# A nanobody against a methylated-DNA–protein-cysteine S-methyltransferase

The starting design was a nanobody set against the methylated-DNA–protein-cysteine S-methyltransferase of an unclassified Candidatus Micrarchaeota archaeon, or possibly one domain of it. All structures and binding outcomes here came from prediction, and none was measured.

Target: MAGEFEENVFSACAQIERGRVSTYMDIAKAIGRPGAARAVGNVLNKNRKKSVPCHRVVRSEGRVGGFAKGGRERQRMLGKEGIETRKGRIVDFGGRFRRLRCIFK

Starting nanobody: QVQLQESGGGSVQAGGSLTLSCAASGYISSNNLMGWFRQAPGKENEGVAAILRKNPLGTYADSVKGRFTISRDNAKDTVYLRMNSLKPEDTAIYYCASLPLYVDDPDDYRYWGQGTQVTVSS

Predicted complex (target, then binder):
């Protein structure tokens, strides 16, 4: 059974629309755990559900990684949504990024 | 004109359960979240739980972990907060609200209900 932290991470990630992205840090902030970006990454790396679009969650400043560590596959999935990447970074990251609202303190 | 009306508040003994309802009238954007907030005497308003129209999963404050469940019935435009294992510290006025999901939403429409009192005695 997933813990409440994991459930909150999946719920916040599932809110990211096709053609948009968020960051691990923004997900952590949205669920009221601003220091938990690394833990968010760990939860999303375990994701098996297609309803949770973990490929839309990227590192700071739109970094998706190079061709190592699954970066090529992430860049391909983003490309299917019209999100261009170049040298491991999202082109027009500011236009793709949407900040999720946090209702927690 | 959007109106949110809460119901289901009341008094219960510690360990008891209550279910709050929030009926919405009028149009609320599919990009708005629906949420429950509460304010206890002498304390600041705090978010309790939130749910999005398209996503059946809710998010929860740590203080209500495993005890509260948010859900919705889209056919009735109603959001529920089922509260189990209630504690005296859950005593508060509970407010239903609708807020834009995205911080940068240019259509920044926010709606609040009038509040419903929940009192949990030891």

Residues are numbered sequentially along each chain, not by an antibody scheme. The nanobody's CDR2 lay along a target helix, touching Asn8, Ser11 and Gln15. Its CDR3 ran beside the target's Arg98–Arg101 stretch, with backbone hydrogen bonds from binder Leu101 and Val103. Framework residues covered target Ile103 and Phe104.

Each variant was compared with the template, meaning the best design up to that point. Mutated residues always belong to the nanobody.

## Tyrosine in place of Leu57, arginine in place of Leu99

Computed binding went down, and the starting design remained the template. Leu57 in CDR2 had touched target Ser11, and Leu99 in CDR3 had rested against target Arg101. The variant could not be placed reliably, though a second arginine beside that positive charge was a plausible liability.

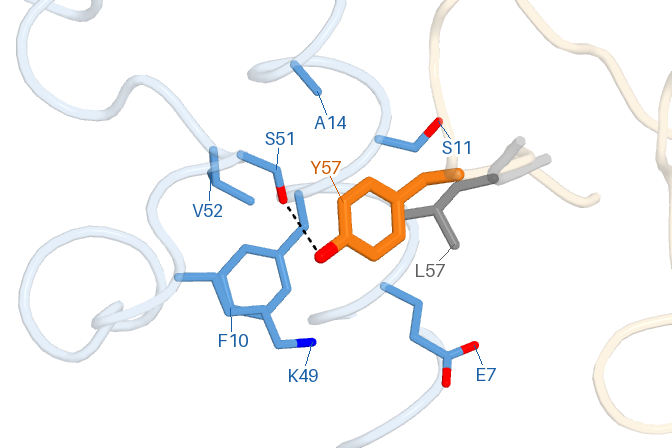
Tyrosine (orange) in place of Leu57 (gray), with target residues including Phe10, Ser11 and Ala14 in blue. Each close-up shows one of several predicted models, with close polar atoms joined by dashes; a bond that most other predictions lack is treated as absent in the text.

## Leucine in place of Asn55, alanine in place of Gly58

This pair lowered computed binding sharply. In CDR2, Asn55 had hydrogen-bonded to the backbone of target Ser11, while Gly58 grazed the same helix. Leucine cannot make that side-chain bond, and alanine adds bulk, but without a dependable structure their effects could not be separated.

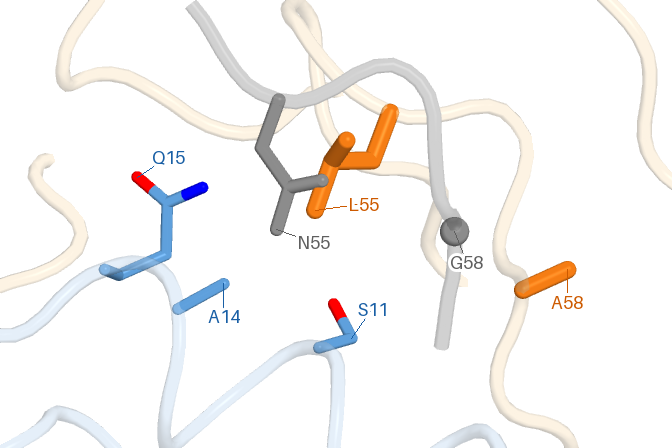
Leucine in place of Asn55 and alanine in place of Gly58, with target Ser11, Ala14 and Gln15.

## Arginine in place of Asn31, glutamate in place of Val103

Computed binding went up, and this variant became the template. Asn31 in CDR1 had hardly reached target Glu17, whereas the longer, positive arginine formed a salt bridge with it, despite also nearing target Arg98. Glu103 kept valine's backbone bond to target Arg99 and its contacts with Arg99 and Arg101, where a negative charge may have been welcome. Binder Asp105 also gained a salt bridge to target Arg98. Either mutation could have driven the gain.

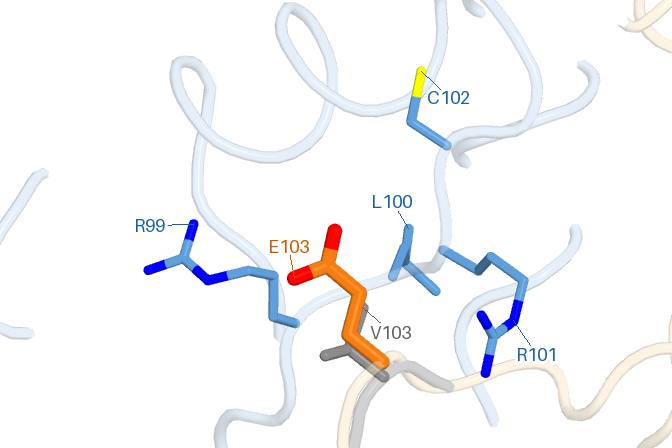
Glutamate in place of Val103, with target Arg99, Leu100 and Arg101.

## Aspartate in place of Leu101, glutamine in place of Arg110

A large fall in computed binding followed, with no trustworthy pose. Leu101 had nestled against target Gln15 and Leu100, a partly greasy spot probably ill suited to a charge. Any benefit from removing Arg110, which sat near the like-charged target Arg101, was hidden.

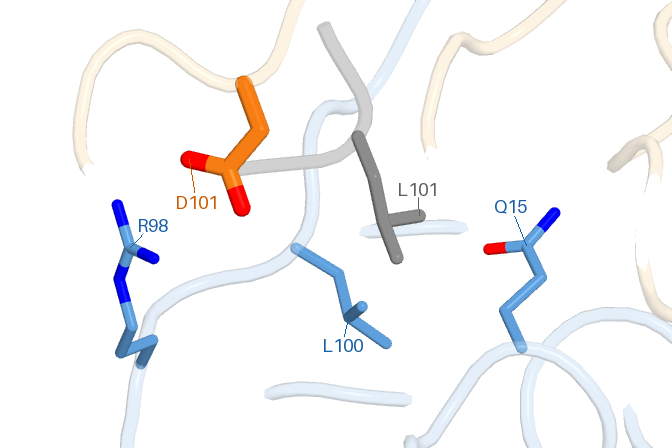
Aspartate in place of Leu101, laid onto the template's pose, with target Gln15, Arg98 and Leu100.

## Glutamine in place of Gly58, isoleucine in place of Tyr102

Computed binding dropped steeply, and the model could not settle on an arrangement. Gly58 had bonded to target Ser11 through its backbone. Tyr102 had hydrogen-bonded to target Glu17 and lain against Arg98 and Leu100, and isoleucine offers neither its broad ring nor its hydroxyl.

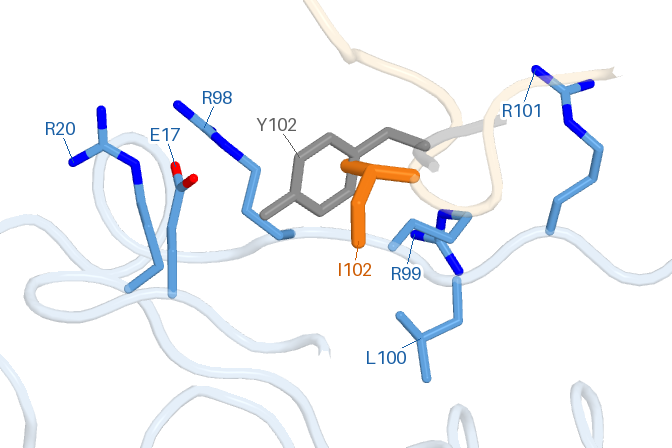
Isoleucine in place of Tyr102, with target Glu17, Arg98 and Leu100.

## Isoleucine in place of Leu99, aspartate in place of Tyr102

These mutations sent computed binding far down and left the pose uncertain. Isoleucine only reshaped the side chain touching target Arg101. Aspartate seemed the likelier culprit, since it removed the ring and could have brought negative charge near target Glu17.

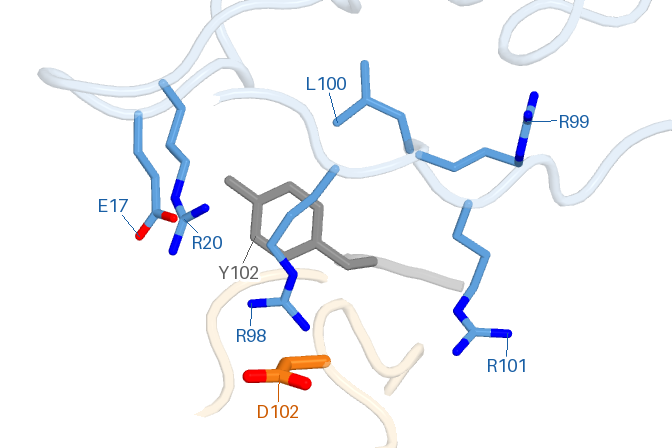
Aspartate in place of Tyr102, laid onto the template's pose, with target Glu17, Arg98 and Leu100.

## Lysine in place of Tyr109, glutamate in place of Arg110

Computed binding fell a long way. Position 109 in CDR3 had no lasting target contact before or after. Glu110 removed a like-charge pairing with target Arg101 but only brushed that residue. Elsewhere, binder Asp105 lost its salt bridge to target Arg98, and binder Lys65 approached target Arg33. These shifts did not readily explain so large a loss.

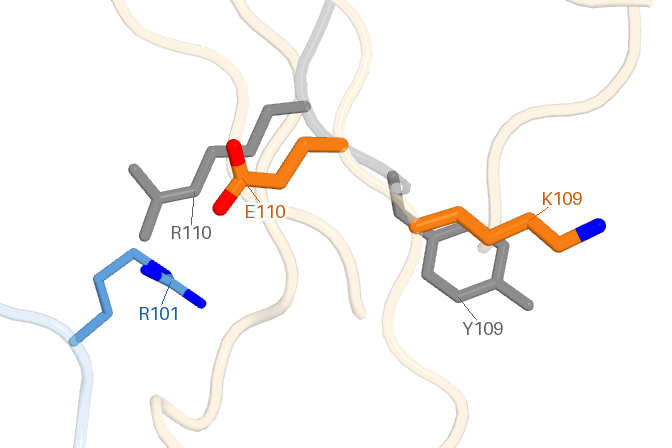
Glutamate in place of Arg110 and lysine in place of Tyr109, with target Arg101.

## Glutamine in place of Pro100, phenylalanine in place of Leu101

The variant showed much lower computed binding and no reliable placement. Both original residues had made backbone hydrogen bonds to target Arg101. Proline restricts backbone shape, so replacing it may have loosened this part of CDR3, though the bulkier phenylalanine could have contributed.

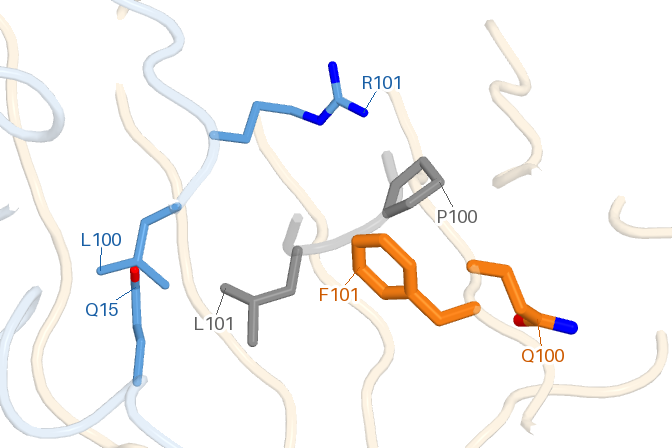
Phenylalanine in place of Leu101 and glutamine in place of Pro100, laid onto the template's pose, with target Gln15, Leu100 and Arg101.

## Phenylalanine in place of Glu103, glutamate in place of Asp104

Down went computed binding, by a wide margin. Glu103 had lain against target Arg99 and Arg101, and Asp104 had formed a salt bridge with target Arg98. Losing one negative charge and moving another may have spoiled that match, but the pose was too uncertain to tell.

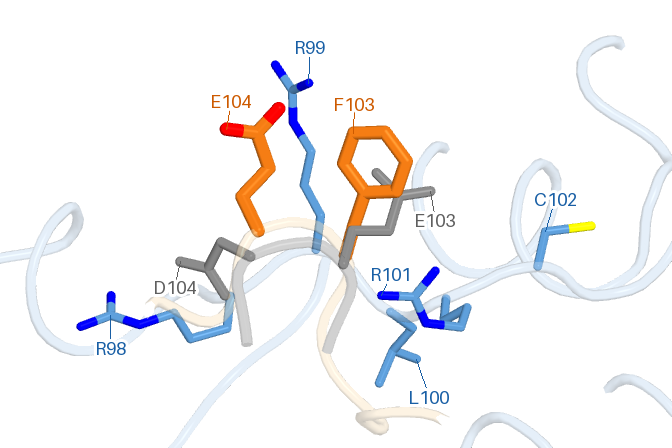
Phenylalanine in place of Glu103 and glutamate in place of Asp104, with target Arg98, Arg99 and Arg101.

## Serine in place of Gly58, alanine in place of Tyr102

Computed binding declined heavily, and no credible complex emerged. Alanine removed nearly all of the side chain that had spanned target Glu17, Arg98 and Leu100. Serine added a side chain close to target Ser11, where room may have been scarce.

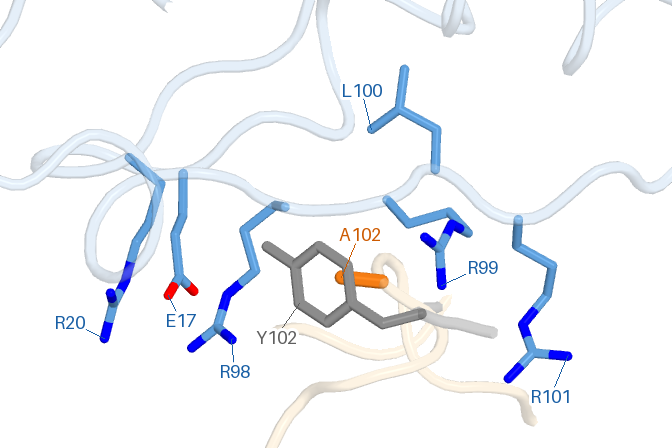
Alanine in place of Tyr102, with target Glu17, Arg98 and Leu100.

## Valine in place of Leu57, phenylalanine in place of Leu101

Here computed binding went down. Phe101 kept leucine's contacts and added target Ala12, so a ring could fit there. Val57, however, touched target Glu4 and Glu7 instead of Phe10 and Ser11. Hydrogen bonds from binder residues 55, 57, 58 and 60 to that helix disappeared, suggesting that CDR2 had slipped.

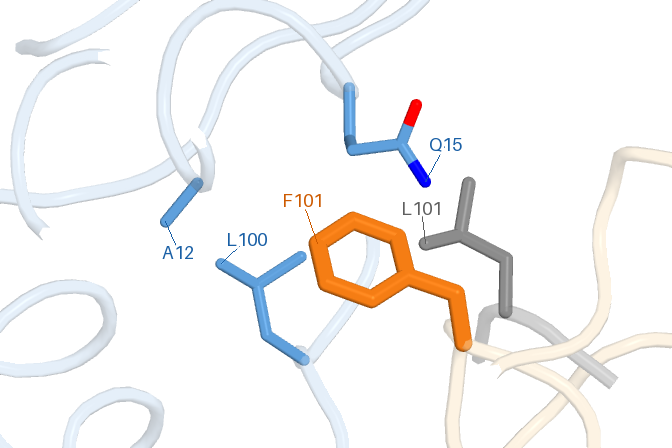
Phenylalanine in place of Leu101, with target Ala12, Gln15 and Leu100.

## Leucine in place of Ile28, phenylalanine in place of Asn55

Computed binding rose, and both mutations joined the template. Position 28 in CDR1 stayed clear of the target. Phe55 traded asparagine's hydrogen bond for contact with target Phe10, Ser11, Ala14, Ser51 and Val52. Covering this largely nonpolar patch probably explained the gain, although the ring was never tested alone. Leucine here had accompanied a loss, but it is smaller and came with a mutation at Gly58.

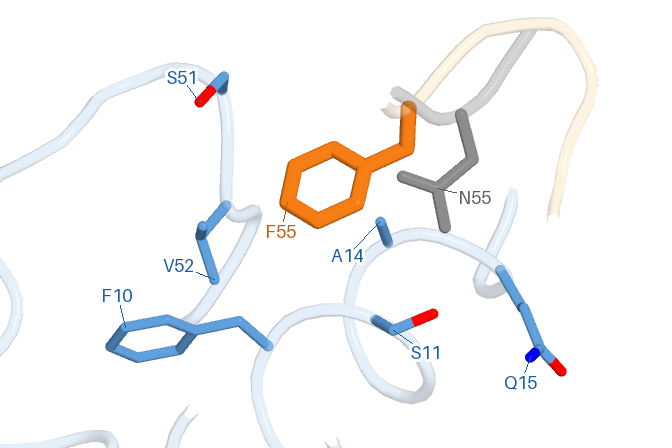
Phenylalanine in place of Asn55, with target Phe10, Ser11, Ala14, Ser51 and Val52.

## Proline in place of Tyr102, asparagine in place of Glu103

The result was a severe drop in computed binding. Pro102 touched target Arg99, Leu100 and Arg101 but lacked tyrosine's hydrogen bonds to Glu17 and Arg101. Asn103 only skimmed the target and lost the backbone bond to its Arg99. Binder Arg31's salt bridge and Gly47's backbone bond to target Ile103 also vanished, suggesting that the disturbance had spread beyond CDR3.

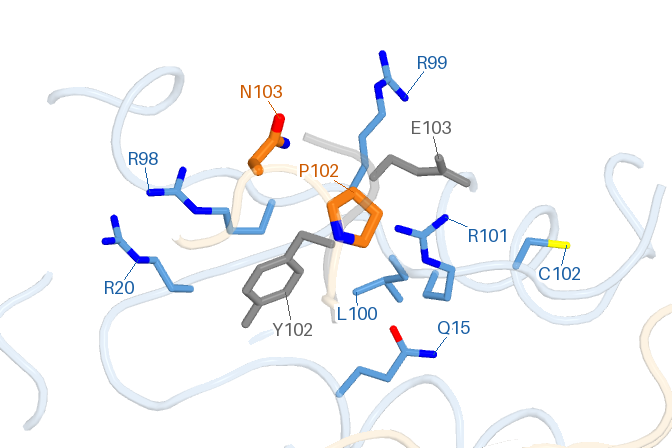
Proline in place of Tyr102 and asparagine in place of Glu103, with target Arg98, Arg99, Leu100 and Arg101.

## Aspartate in place of Phe55, valine in place of Leu101

Computed binding sank far below the template's, without a convincing pose. Aspartate presumably suited the patch around target Phe10 and Val52 poorly. The shorter valine may also have fallen short of target Gln15 and Glu17, which Leu101 had been touching.

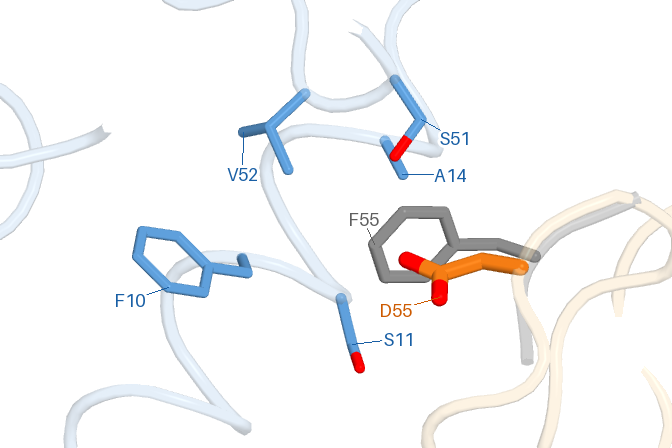
Aspartate in place of Phe55, with target Phe10, Ala14 and Val52.

## Phenylalanine in place of Leu52, valine in place of Thr59

This CDR2 pair brought computed binding down. Phe52 kept contact with target Gln15 but lost Ala14, while Val59 kept target Asn8 and Phe104 but lost Ser11. Binder Tyr60 also gave up its backbone bond to target Asn8. The loop apparently fitted the helix less closely.

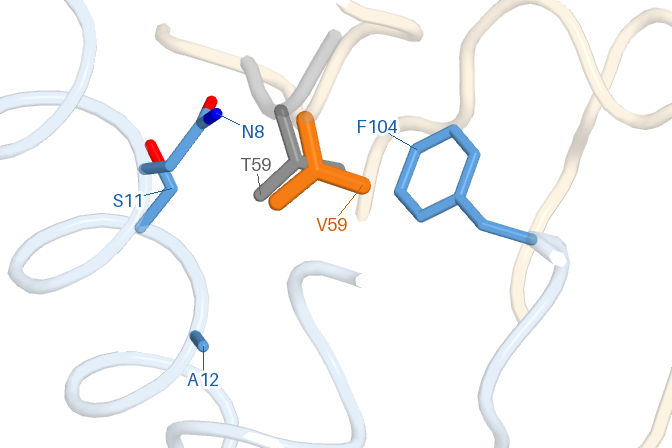
Valine in place of Thr59, with target Asn8, Ser11 and Phe104.

## Isoleucine in place of Leu52, asparagine in place of Tyr109

Computed binding increased, and the template took up both mutations. Ile52 touched target Ala14 and Gln15 just as leucine had, and Asn109, like tyrosine, made no steady target contact. The contacts therefore left this improvement unexplained.

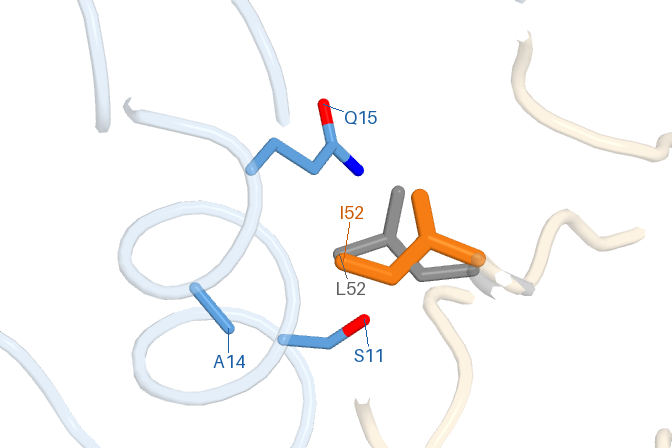
Isoleucine in place of Leu52, with target Ser11, Ala14 and Gln15.

## Phenylalanine in place of Gly58, aspartate in place of Leu99

Computed binding went down greatly, and the placement was unreliable. A ring at position 58 may have crowded target Glu7, Asn8 and Ser11, which glycine had only grazed. Aspartate offered a charge complementary to target Arg101 but gave up leucine's nonpolar surface.

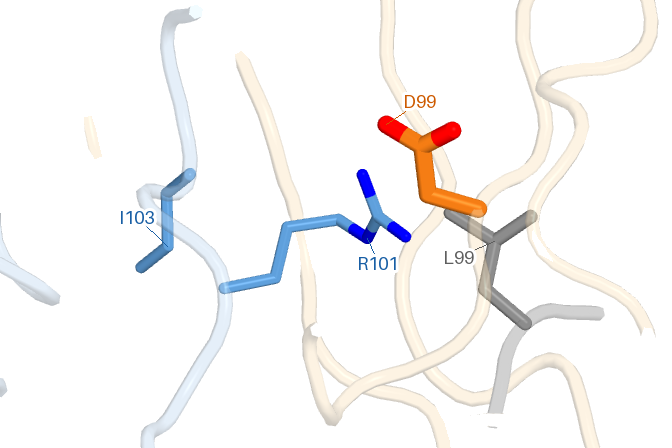
Aspartate in place of Leu99, with target Arg101 and Ile103.

## The final design

The best design carried Leu28, Arg31, Ile52, Phe55, Glu103 and Asn109. Its computed binding was far above that of the start, and its interface was confidently predicted.

Final nanobody: QVQLQESGGGSVQAGGSLTLSCAASGYLSSRNLMGWFRQAPGKENEGVAAIIRKFPLGTYADSVKGRFTISRDNAKDTVYLRMNSLKPEDTAIYYCASLPLYEDDPDDNRYWGQGTQVTVSS

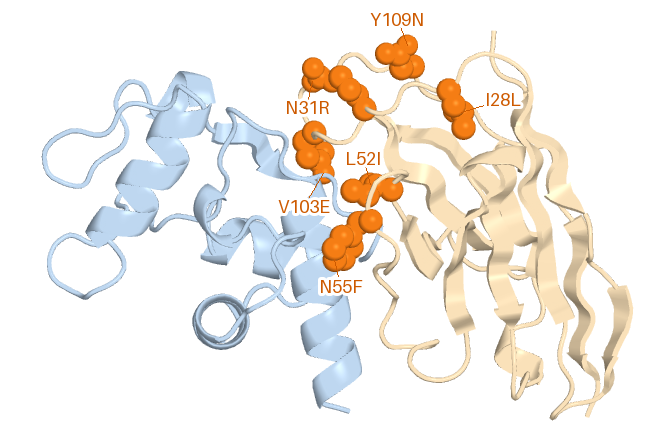
The final complex, with the target in pale blue, the nanobody in pale orange and the side chains that differ from the start as orange spheres.

## What this target wants from a binder

Because mutations came in pairs, single-position preferences remain inferences. Along the target helix, the predictions favored an aromatic ring at binder position 55, a branched aliphatic side chain at 52, and keeping Leu57, Gly58 and Thr59. Near target Glu17, they favored a long positive side chain at binder position 31.

In CDR3, they favored Leu99, Pro100, a leucine-sized nonpolar residue at 101 and tyrosine at 102, with acidic residues at 103 and 104 toward the target's arginines. Backbone bonds to target Arg99 and Arg101 anchored this loop. The framework's hold on target Ile103 and Phe104, through binder Phe37, Gly47 and Ala61, persisted but was never tested by mutation.

The predictions argued against adding a side chain at 58, replacing Tyr102, or putting aspartate at 55, 99 or 101. Even replacing binder Arg110, despite its nearness to target Arg101, accompanied large losses in computed binding.